The target is a carboxymuconolactone decarboxylase family protein from Planctomycetota: MLRTLLRRKLDSEEKKLGVSVDYLRHVLDVSPSAFMRFAAIMPFANSRKVLPKEAWFVAQILVLQQEDCGPCLQIGVNQARQAAVDPELVRAALAGNLEAMPPELADVYRFAQAVSNPTGDDGGLREALRKRYGERGLIELAYAIASARIPPTVKRCLGYAESCSAAPVEV

The starting design is an 84-residue minibinder: GLTDDDIEFFEQFLDDAAGGNPTIDSLIAALEEFIALASFLIVYFENNGDGDDSDDDRRKARIFRELRRLARRELREARRERRQ

Modelled complex:
């Protein structure tokens, strides 16, 4: 029963999103332990109490774009819509149009971009964001950035990465 | 109640987490991990269900509750054995 219900949930998510979740079906089929452990990243990813949702989603969207995976990016955009994030902010983040963002969110975008480089030069943005959001908000931002890499990386490692479509993500 | 497939899911979890020839300590760790993960998923399914899937989510939560109860019983028994 449980395995069937979990598969139905995956079928529903696939239909709703229009993107394949075959990599998750594979994980479930191979190892209930691996599947339950993957689901447990949700508390890590959703650790947001202090950081505004707009900052969280701007960082998520940037990182998902860097992973160059249309399906994962579409999921992130759909989550932003469900959270009632302004569609114009989402479009600005997708386009890299920093001038169309509030300055504080453009700083989040630039910070997420900078820390994605292993050399880690943030150009002073870390201190600016620490002042704006506090130590707790900076931790939540770090978790948003780190967690956005997990699904695309797992997907590629398991050989389920698809060529990202040239078609724009729907907002 | 739990079906044979539900019990098989739980047993495969333990085999994956503790290994095919577990020590008593690795079995205890695997049971503790199952309880923690199941506890998270119970809350997730009870509070995060959408309107279309709410019955299925409640059913999944119920099954995880039953498996967690089984895991807790097994954990108590394993801890008792370790003390011997």
């Amino acid at each position: 029963m449980l395995r069937t219900l979990l598969r139905r949930k995956l079928d529903s998510e696939e239909k709703k999103l229009g993107v394949s979740v075959d990599y998750l079906r594979h994980v479930l089929d191979v190892s209930p332990s691996a599947f339950m452990r993957f689901a447990a990243i949700m508390p890590f990813a959703n650790s947001r109490k202090v950081l505004p949702k707009e900052a969280w989603f701007v960082a998520q969207i940037l990182v998902l774009q860097q992973e160059d995976c249309g399906p994962c990016l579409q999921i992130g955009v759909n989550q932003a819509r469900q959270a009632a994030v302004d569609p114009e902010l989402v479009r600005a983040a997708l386009a890299g149009n920093l001038e169309a963002m509030p300055p504080e969110l453009a700083d989040v975008y630039r910070f997420a971009q900078a820390v994605s480089n292993p050399t880690g030069d943030d150009g002073g943005l870390r201190e600016a964001l620490r002042k704006r959001y506090g130590e707790r908000g900076l931790i939540e931002l770090a978790y948003a950035i780190a967690s956005a890499r997990i699904p695309p990386t797992v997907k590629r490692c398991l050989g389920y990465a698809e060529s990202c479509s040239a078609a724009p993500v729907e907002v | 109640g739990l079906t044979d497939d539900d019990i098989e899911f739980f047993e495969q979890f333990l085999d994956d987490a503790a290994g095919g020839n577990p020590t008593i300590d690795s079995l205890i760790a695997a049971l503790e991990e199952f309880i923690a993960l199941a506890s998270f998923l119970i809350v997730y399914f009870e509070n995060n269900g959408d309107g279309d899937d709410s019955d299925d989510d409640r059913r999944k939560a119920r099954i995880f509750r039953e498996l967690r109860r089984l895991a807790r019983r097994e954990l108590r028994e394993a801890r008792r054995e370790r003390r011997q």

The site is mostly helical. The target offers a nonpolar surface made of Leu2, Leu5, Leu6, Pro32, Met36, Ala40, Met42 and Pro43, along with the basic side chains of Arg3, Arg8, Lys9, Lys16 and Arg37. The binder meets it with three helices. Each candidate is made from the best design so far, called the parent, and compared with it. All structures and changes in binding described here come from computation, and none has been measured.

Q: Asp53, in a binder loop, forms a salt bridge with target Lys9. What does D53N do?

A: The substitution is predicted to be tolerated, with no real change, and the parent stays. Asn53 only grazes target Lys9 and Ser12. The salt bridge seems to contribute little, as is common for charge pairs exposed to water.

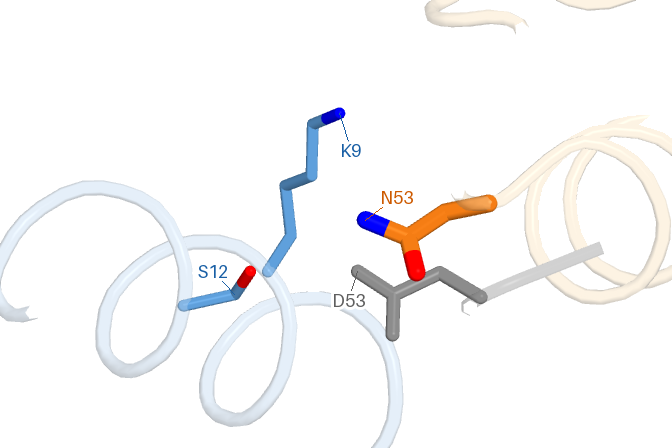
D53N beside target Lys9 and Ser12, with the old side chain in gray, the new one in orange and target residues in blue. Here and below, any dashes link polar atoms that lie close in one sampled model; the text follows the consensus of the predictions, so the two can differ.

Q: On binder helix 2, Phe34 rests against target Met36, Leu37 against Met36 and Arg37, and Ala38 just brushes Met36. How do F34Q, L37F and A38M fare together?

A: They are predicted to impair binding severely and are dropped. The candidate cannot be placed reliably on the target, so its contacts are unknown. Adding both polarity and bulk around target Met36 may spoil the fit, but no single substitution can be blamed.

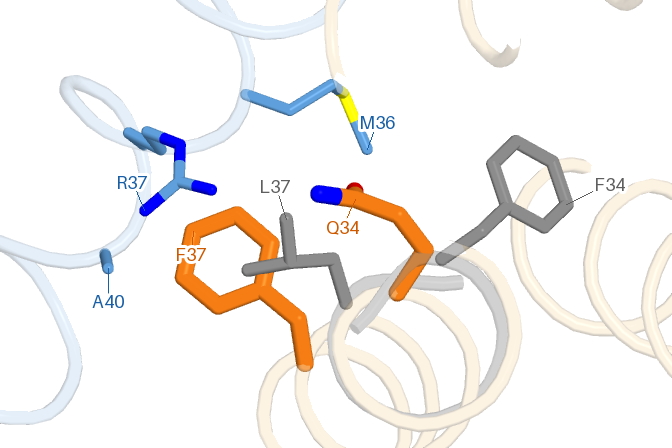
L37F and F34Q with target Met36, Arg37 and Ala40.

Q: What happens when F34L alone replaces the binder ring that lies against target Met36?

A: The modelled interaction gets weaker, so Phe34 stays. No dependable arrangement of the complex emerges. Since leucine is also nonpolar, the size or flat shape of the ring probably matters.

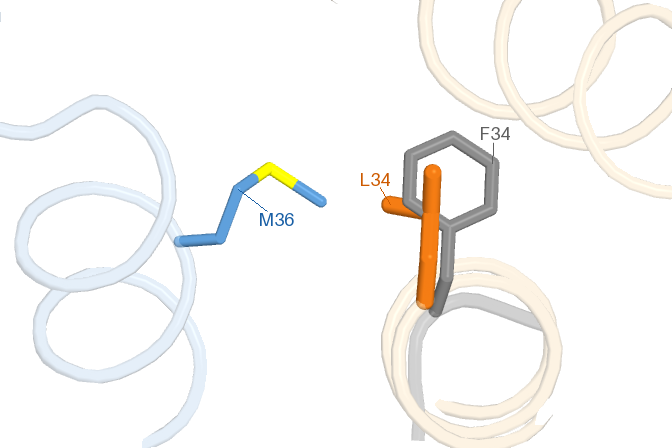
F34L next to target Met36.

Q: Glu8, on binder helix 1, has no lasting contact with the target. What is the effect of E8D?

A: It is predicted to improve binding greatly, and this candidate becomes the parent. Asp8 forms a salt bridge with target Arg3. The charge is unchanged, so the likely gain is geometric: the shorter, less flexible side chain may hold its carboxylate where the arginine can reach it.

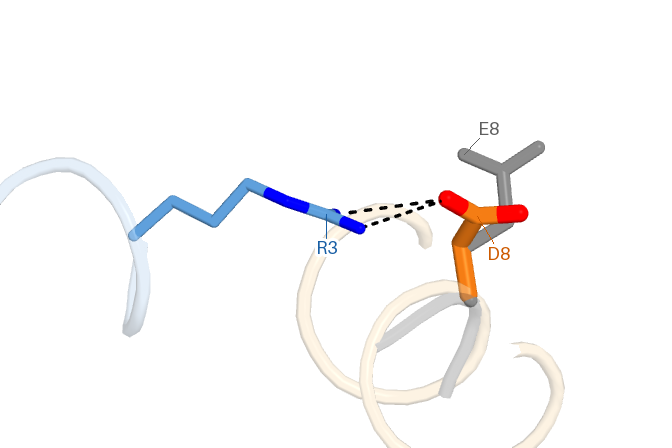
E8D with target Arg3.

Q: Binder Phe9, on helix 1, lies among target Leu2, Arg3, Leu6, Pro32 and Met36. Binder Leu41 touches target Met36, while binder Glu66 has no steady partner on the target. What follows from F9Y, L41F and E66A?

A: The calculation strongly disfavors the set, and the parent stands. Tyr9 keeps the same neighbors, Phe41 touches target Ala39 as well as Met36, and Ala66 stays out of contact. These contacts do not explain the loss. Burying a hydroxyl or crowding the interface could contribute, but the effects cannot be separated.

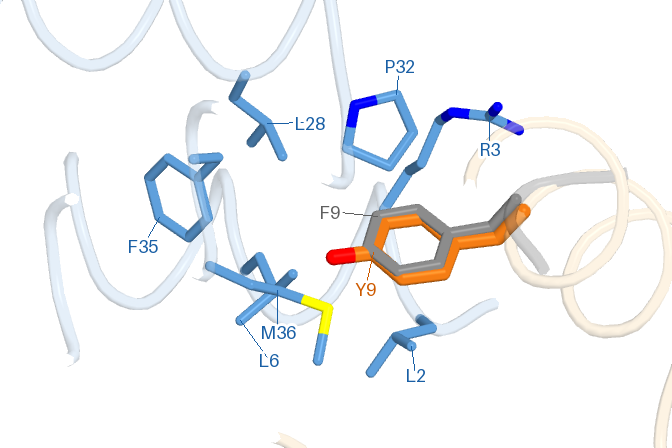
F9Y among target Leu2, Arg3, Leu6, Leu28, Pro32, Phe35 and Met36.

Q: Binder Asp8 pairs with target Arg3. How does D8K compare?

A: It is predicted to be very damaging, and Asp8 is kept. The model gives no trustworthy placement, but lysine presumably turns attraction to the arginine into repulsion. Of the three side chains seen here, only aspartate is both short and acidic.

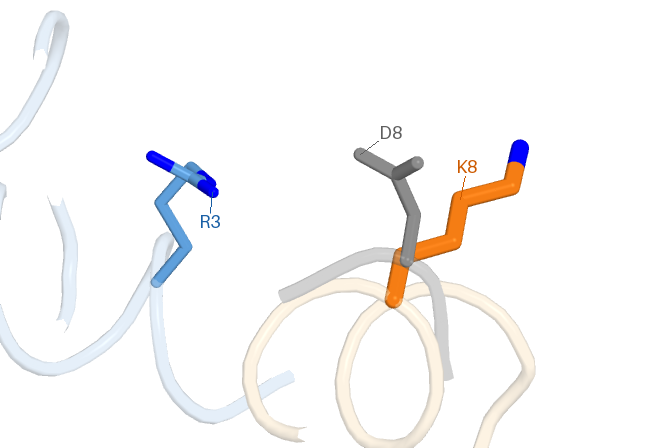
D8K with target Arg3.

Q: Leu67, on binder helix 3, makes only glancing contact with target Leu2. What does L67V change?

A: The modelled interaction becomes much weaker, so Leu67 remains. Val67 has no steady target contact. Elsewhere, binder Leu37 and Phe40 lose their packing with target Arg37 and Met42, respectively, while binder Asp50 and Asp53 gain polar contacts with target Lys16 and Ser12. Valine is smaller and less suited to helices, so it may disturb the bundle that positions the interface.

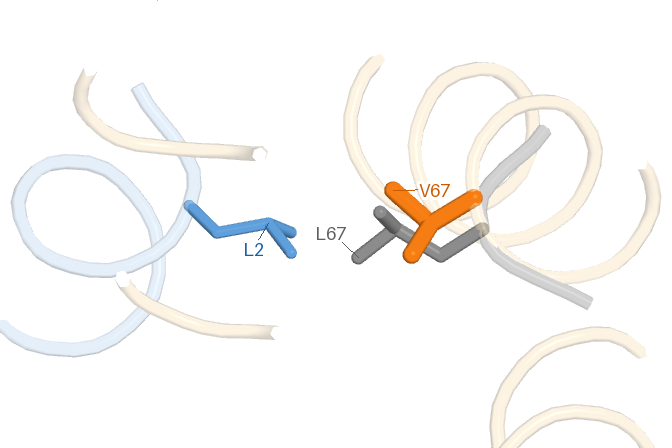
L67V near target Leu2.

Q: Binder Leu37 lies against target Met36 and Arg37. What does L37F do by itself?

A: A large loss of binding is predicted, and the parent is unchanged. Phe37 keeps both neighbors and reaches target Ala40, while binder Phe40 shifts from target Ala40 to Ala39. Some other contacts form, but hydrogen bonds from binder Asp6 and Gln12 to target Met1 and Arg3 disappear. The larger ring probably nudges the binder out of its preferred position.

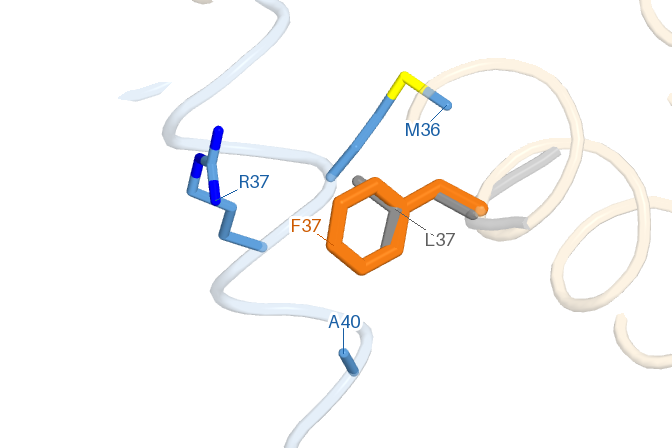
L37F with target Met36, Arg37 and Ala40.

Q: Lys60, on binder helix 3, runs along target Leu2, Leu5 and Leu6. What comes of K60E?

A: This candidate is disfavored by the calculation and set aside. Glu60 touches target Leu5 and hydrogen-bonds to the backbone of Leu6, while binder Phe45 and Asp50 gain contacts with target Lys9 and Lys16. Lysine likely serves here through its hydrocarbon stretch, whereas glutamate offers less of that and brings a charge close to the leucines.

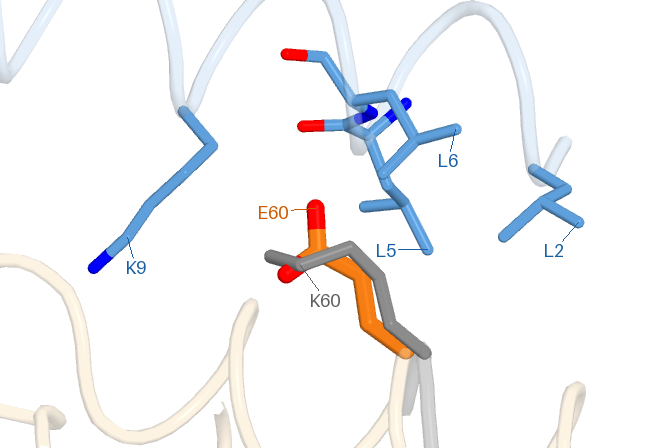
K60E with target Leu2, Leu5, Leu6 and Lys9.

Q: Binder Phe9 contacts target Leu2, Arg3, Leu6, Pro32 and Met36. How does F9W fare?

A: Tryptophan is predicted to impair binding sharply and is not adopted. The bound arrangement is too uncertain to give contacts. The double ring may be too large for the space that phenylalanine fills.

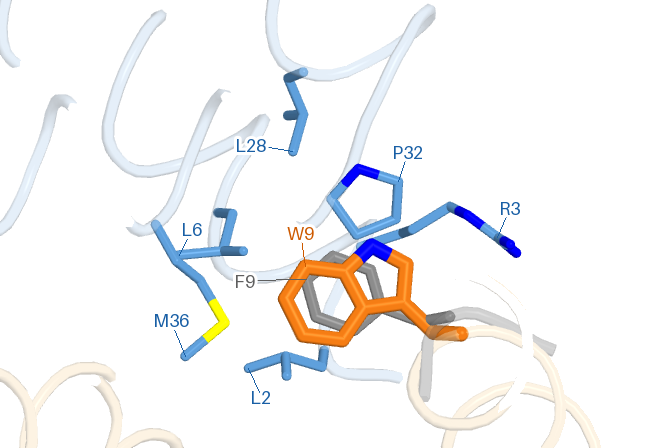
F9W among target Leu2, Arg3, Leu6, Leu28, Pro32 and Met36.

Q: The target neighbors of binder Phe9 include Arg3 as well as nonpolar residues. What about F9E?

A: The calculation heavily disfavors it, and Phe9 stays. Again there is no reliable model of the complex. Any pairing with target Arg3 probably cannot repay the cost of removing the ring and placing a charge in greasy surroundings.

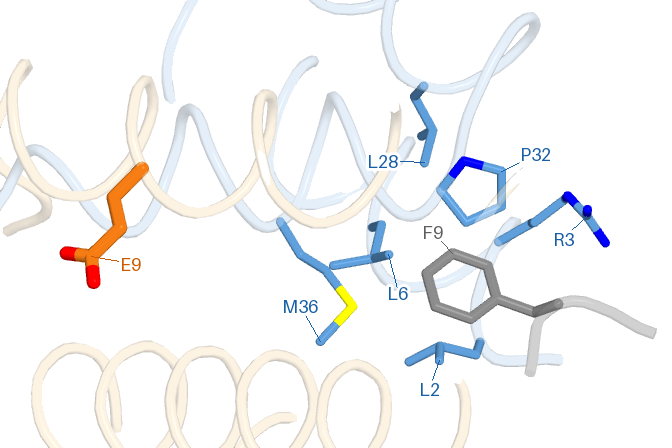
F9E, laid onto the parent's pose, with target Leu2, Arg3, Leu6, Leu28, Pro32 and Met36.

Q: Binder Asp5 hydrogen-bonds to the backbone of target Met1 and pairs with Arg3. Binder Phe13 covers target Pro32, Ser33 and Met36, and binder Phe64 meets target Leu2 and Met36. What do D5N, F13Y and F64I do together?

A: The modelled interaction weakens greatly, and none is kept. Asn5 only skims target Met1, Tyr13 loses target Pro32, and Ile64 loses target Met36. The bridge from binder Asp8 to target Arg3 also goes, as does the packing of binder Phe40 against target Ala40 and Met42. Lost charge pairing and lost packing could both be responsible, and each substitution's share is unknown.

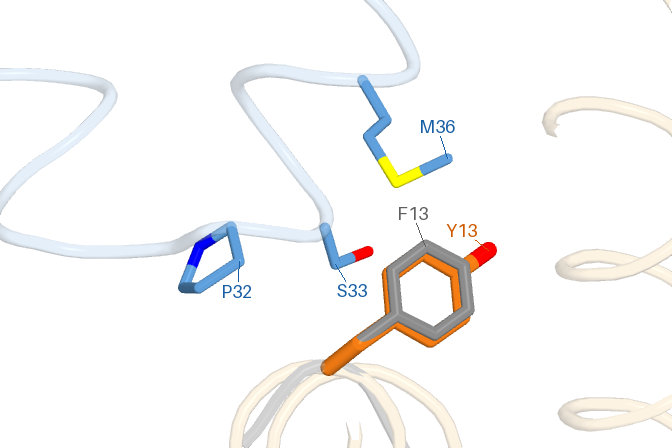
F13Y with target Pro32, Ser33 and Met36.

Q: In the binder, Ala36 on helix 2 and Asn48 in a loop make no steady target contact, while Asp57 on helix 3 pairs with target Lys9. What results from A36S, N48D and D57N?

A: The combination is predicted to be advantageous and becomes the parent. Asp48 now forms a salt bridge with target Lys9, Ser36 and Asn57 have no lasting target contact, and binder Lys60 loses touch with target Leu2. The loop may be a better place for an acid facing Lys9, though none of the substitutions is tested alone.

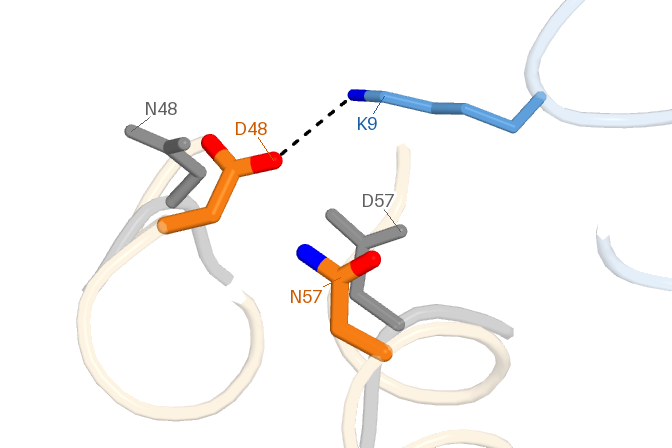
N48D and D57N with target Lys9.

Q: Binder Lys60 now rests on target Leu5 and Leu6. What is the effect of K60L?

A: The modelled interaction gets stronger, and the substitution is carried forward. Leu60 touches the same leucines, while target Lys9 gains packing from binder Phe45 and a hydrogen bond from binder Asn57. Taken with K60E, this suggests that the position needs nonpolar surface rather than charge.

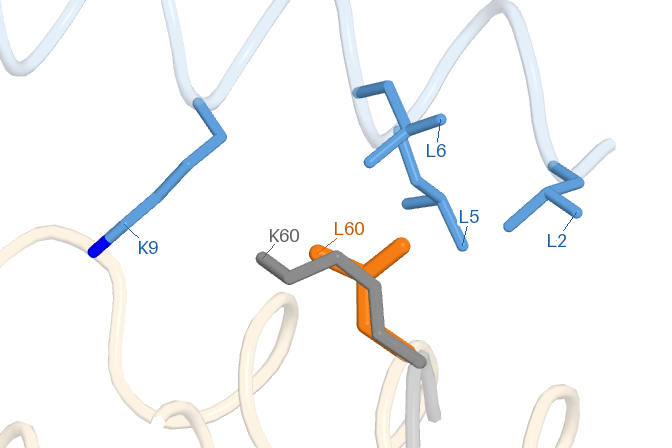
K60L with target Leu2, Leu5, Leu6 and Lys9.

Q: Binder Asp5 hydrogen-bonds to the target backbone from Met1 to Arg3 and pairs with the Arg3 side chain. Binder Phe9 touches target Leu2, Arg3, Leu6, Pro32 and Met36, and binder Glu33 pairs with target Arg37. How do D5L, F9Y and E33R fare?

A: Together they are predicted to be highly damaging, so the parent is retained. Leu5 of the binder scarcely reaches target Met1, Tyr9 loses target Arg3, and Arg33 lies against the like-charged target Arg37. Binder Thr3, Asp8 and Phe40 also lose contacts with target Met1, Arg3 and Ala40, respectively. A loosened hold on the target's N-terminus and charge repulsion are plausible causes, but neither is isolated.

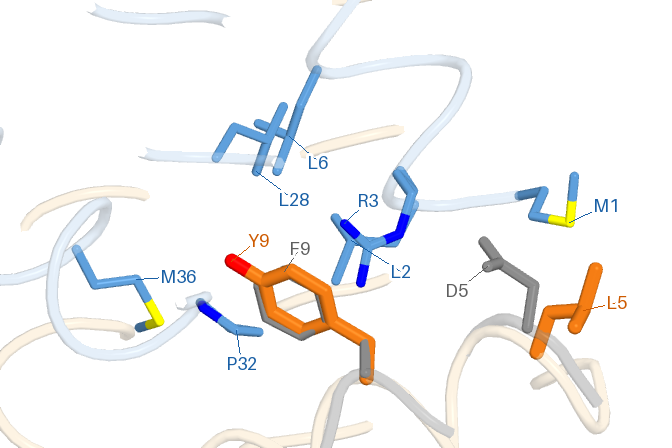
F9Y and D5L with target Met1, Leu2, Arg3, Leu6, Leu28, Pro32 and Met36.

The best design carries E8D, A36S, N48D, D57N and K60L, has a confidently modelled interface, and is predicted to bind far better than the start: GLTDDDIDFFEQFLDDAAGGNPTIDSLIAALEEFISLASFLIVYFENDGDGDDSDDNRRLARIFRELRRLARRELREARRERRQ

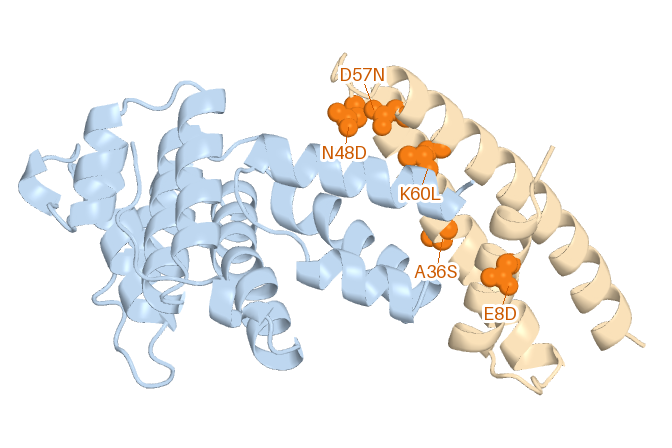
The final complex, with the target in pale blue, the binder in pale orange and side chains that differ from the start as orange spheres.

For this target, the predictions favor a closely fitted nonpolar center. Binder Phe9, Phe13, Phe34, Leu37, Leu41 and Phe64 surround target Met36. Single substitutions support phenylalanine at binder positions 9 and 34, and leucine at 37, at 60 against target Leu5 and Leu6, and at 67, where it may brace the bundle.

Around that center, the predictions favor well-placed acids facing the target's basic residues. The clearest case is binder Asp8 opposite target Arg3. Binder Asp5, Glu33 and Asp48, facing target Arg3, Arg37 and Lys9, have support only from combined substitutions. The calculations argue against larger rings at binder positions 9 and 37, smaller side chains at 34 and 67, acids at 9 and 60, and a positive charge at 8.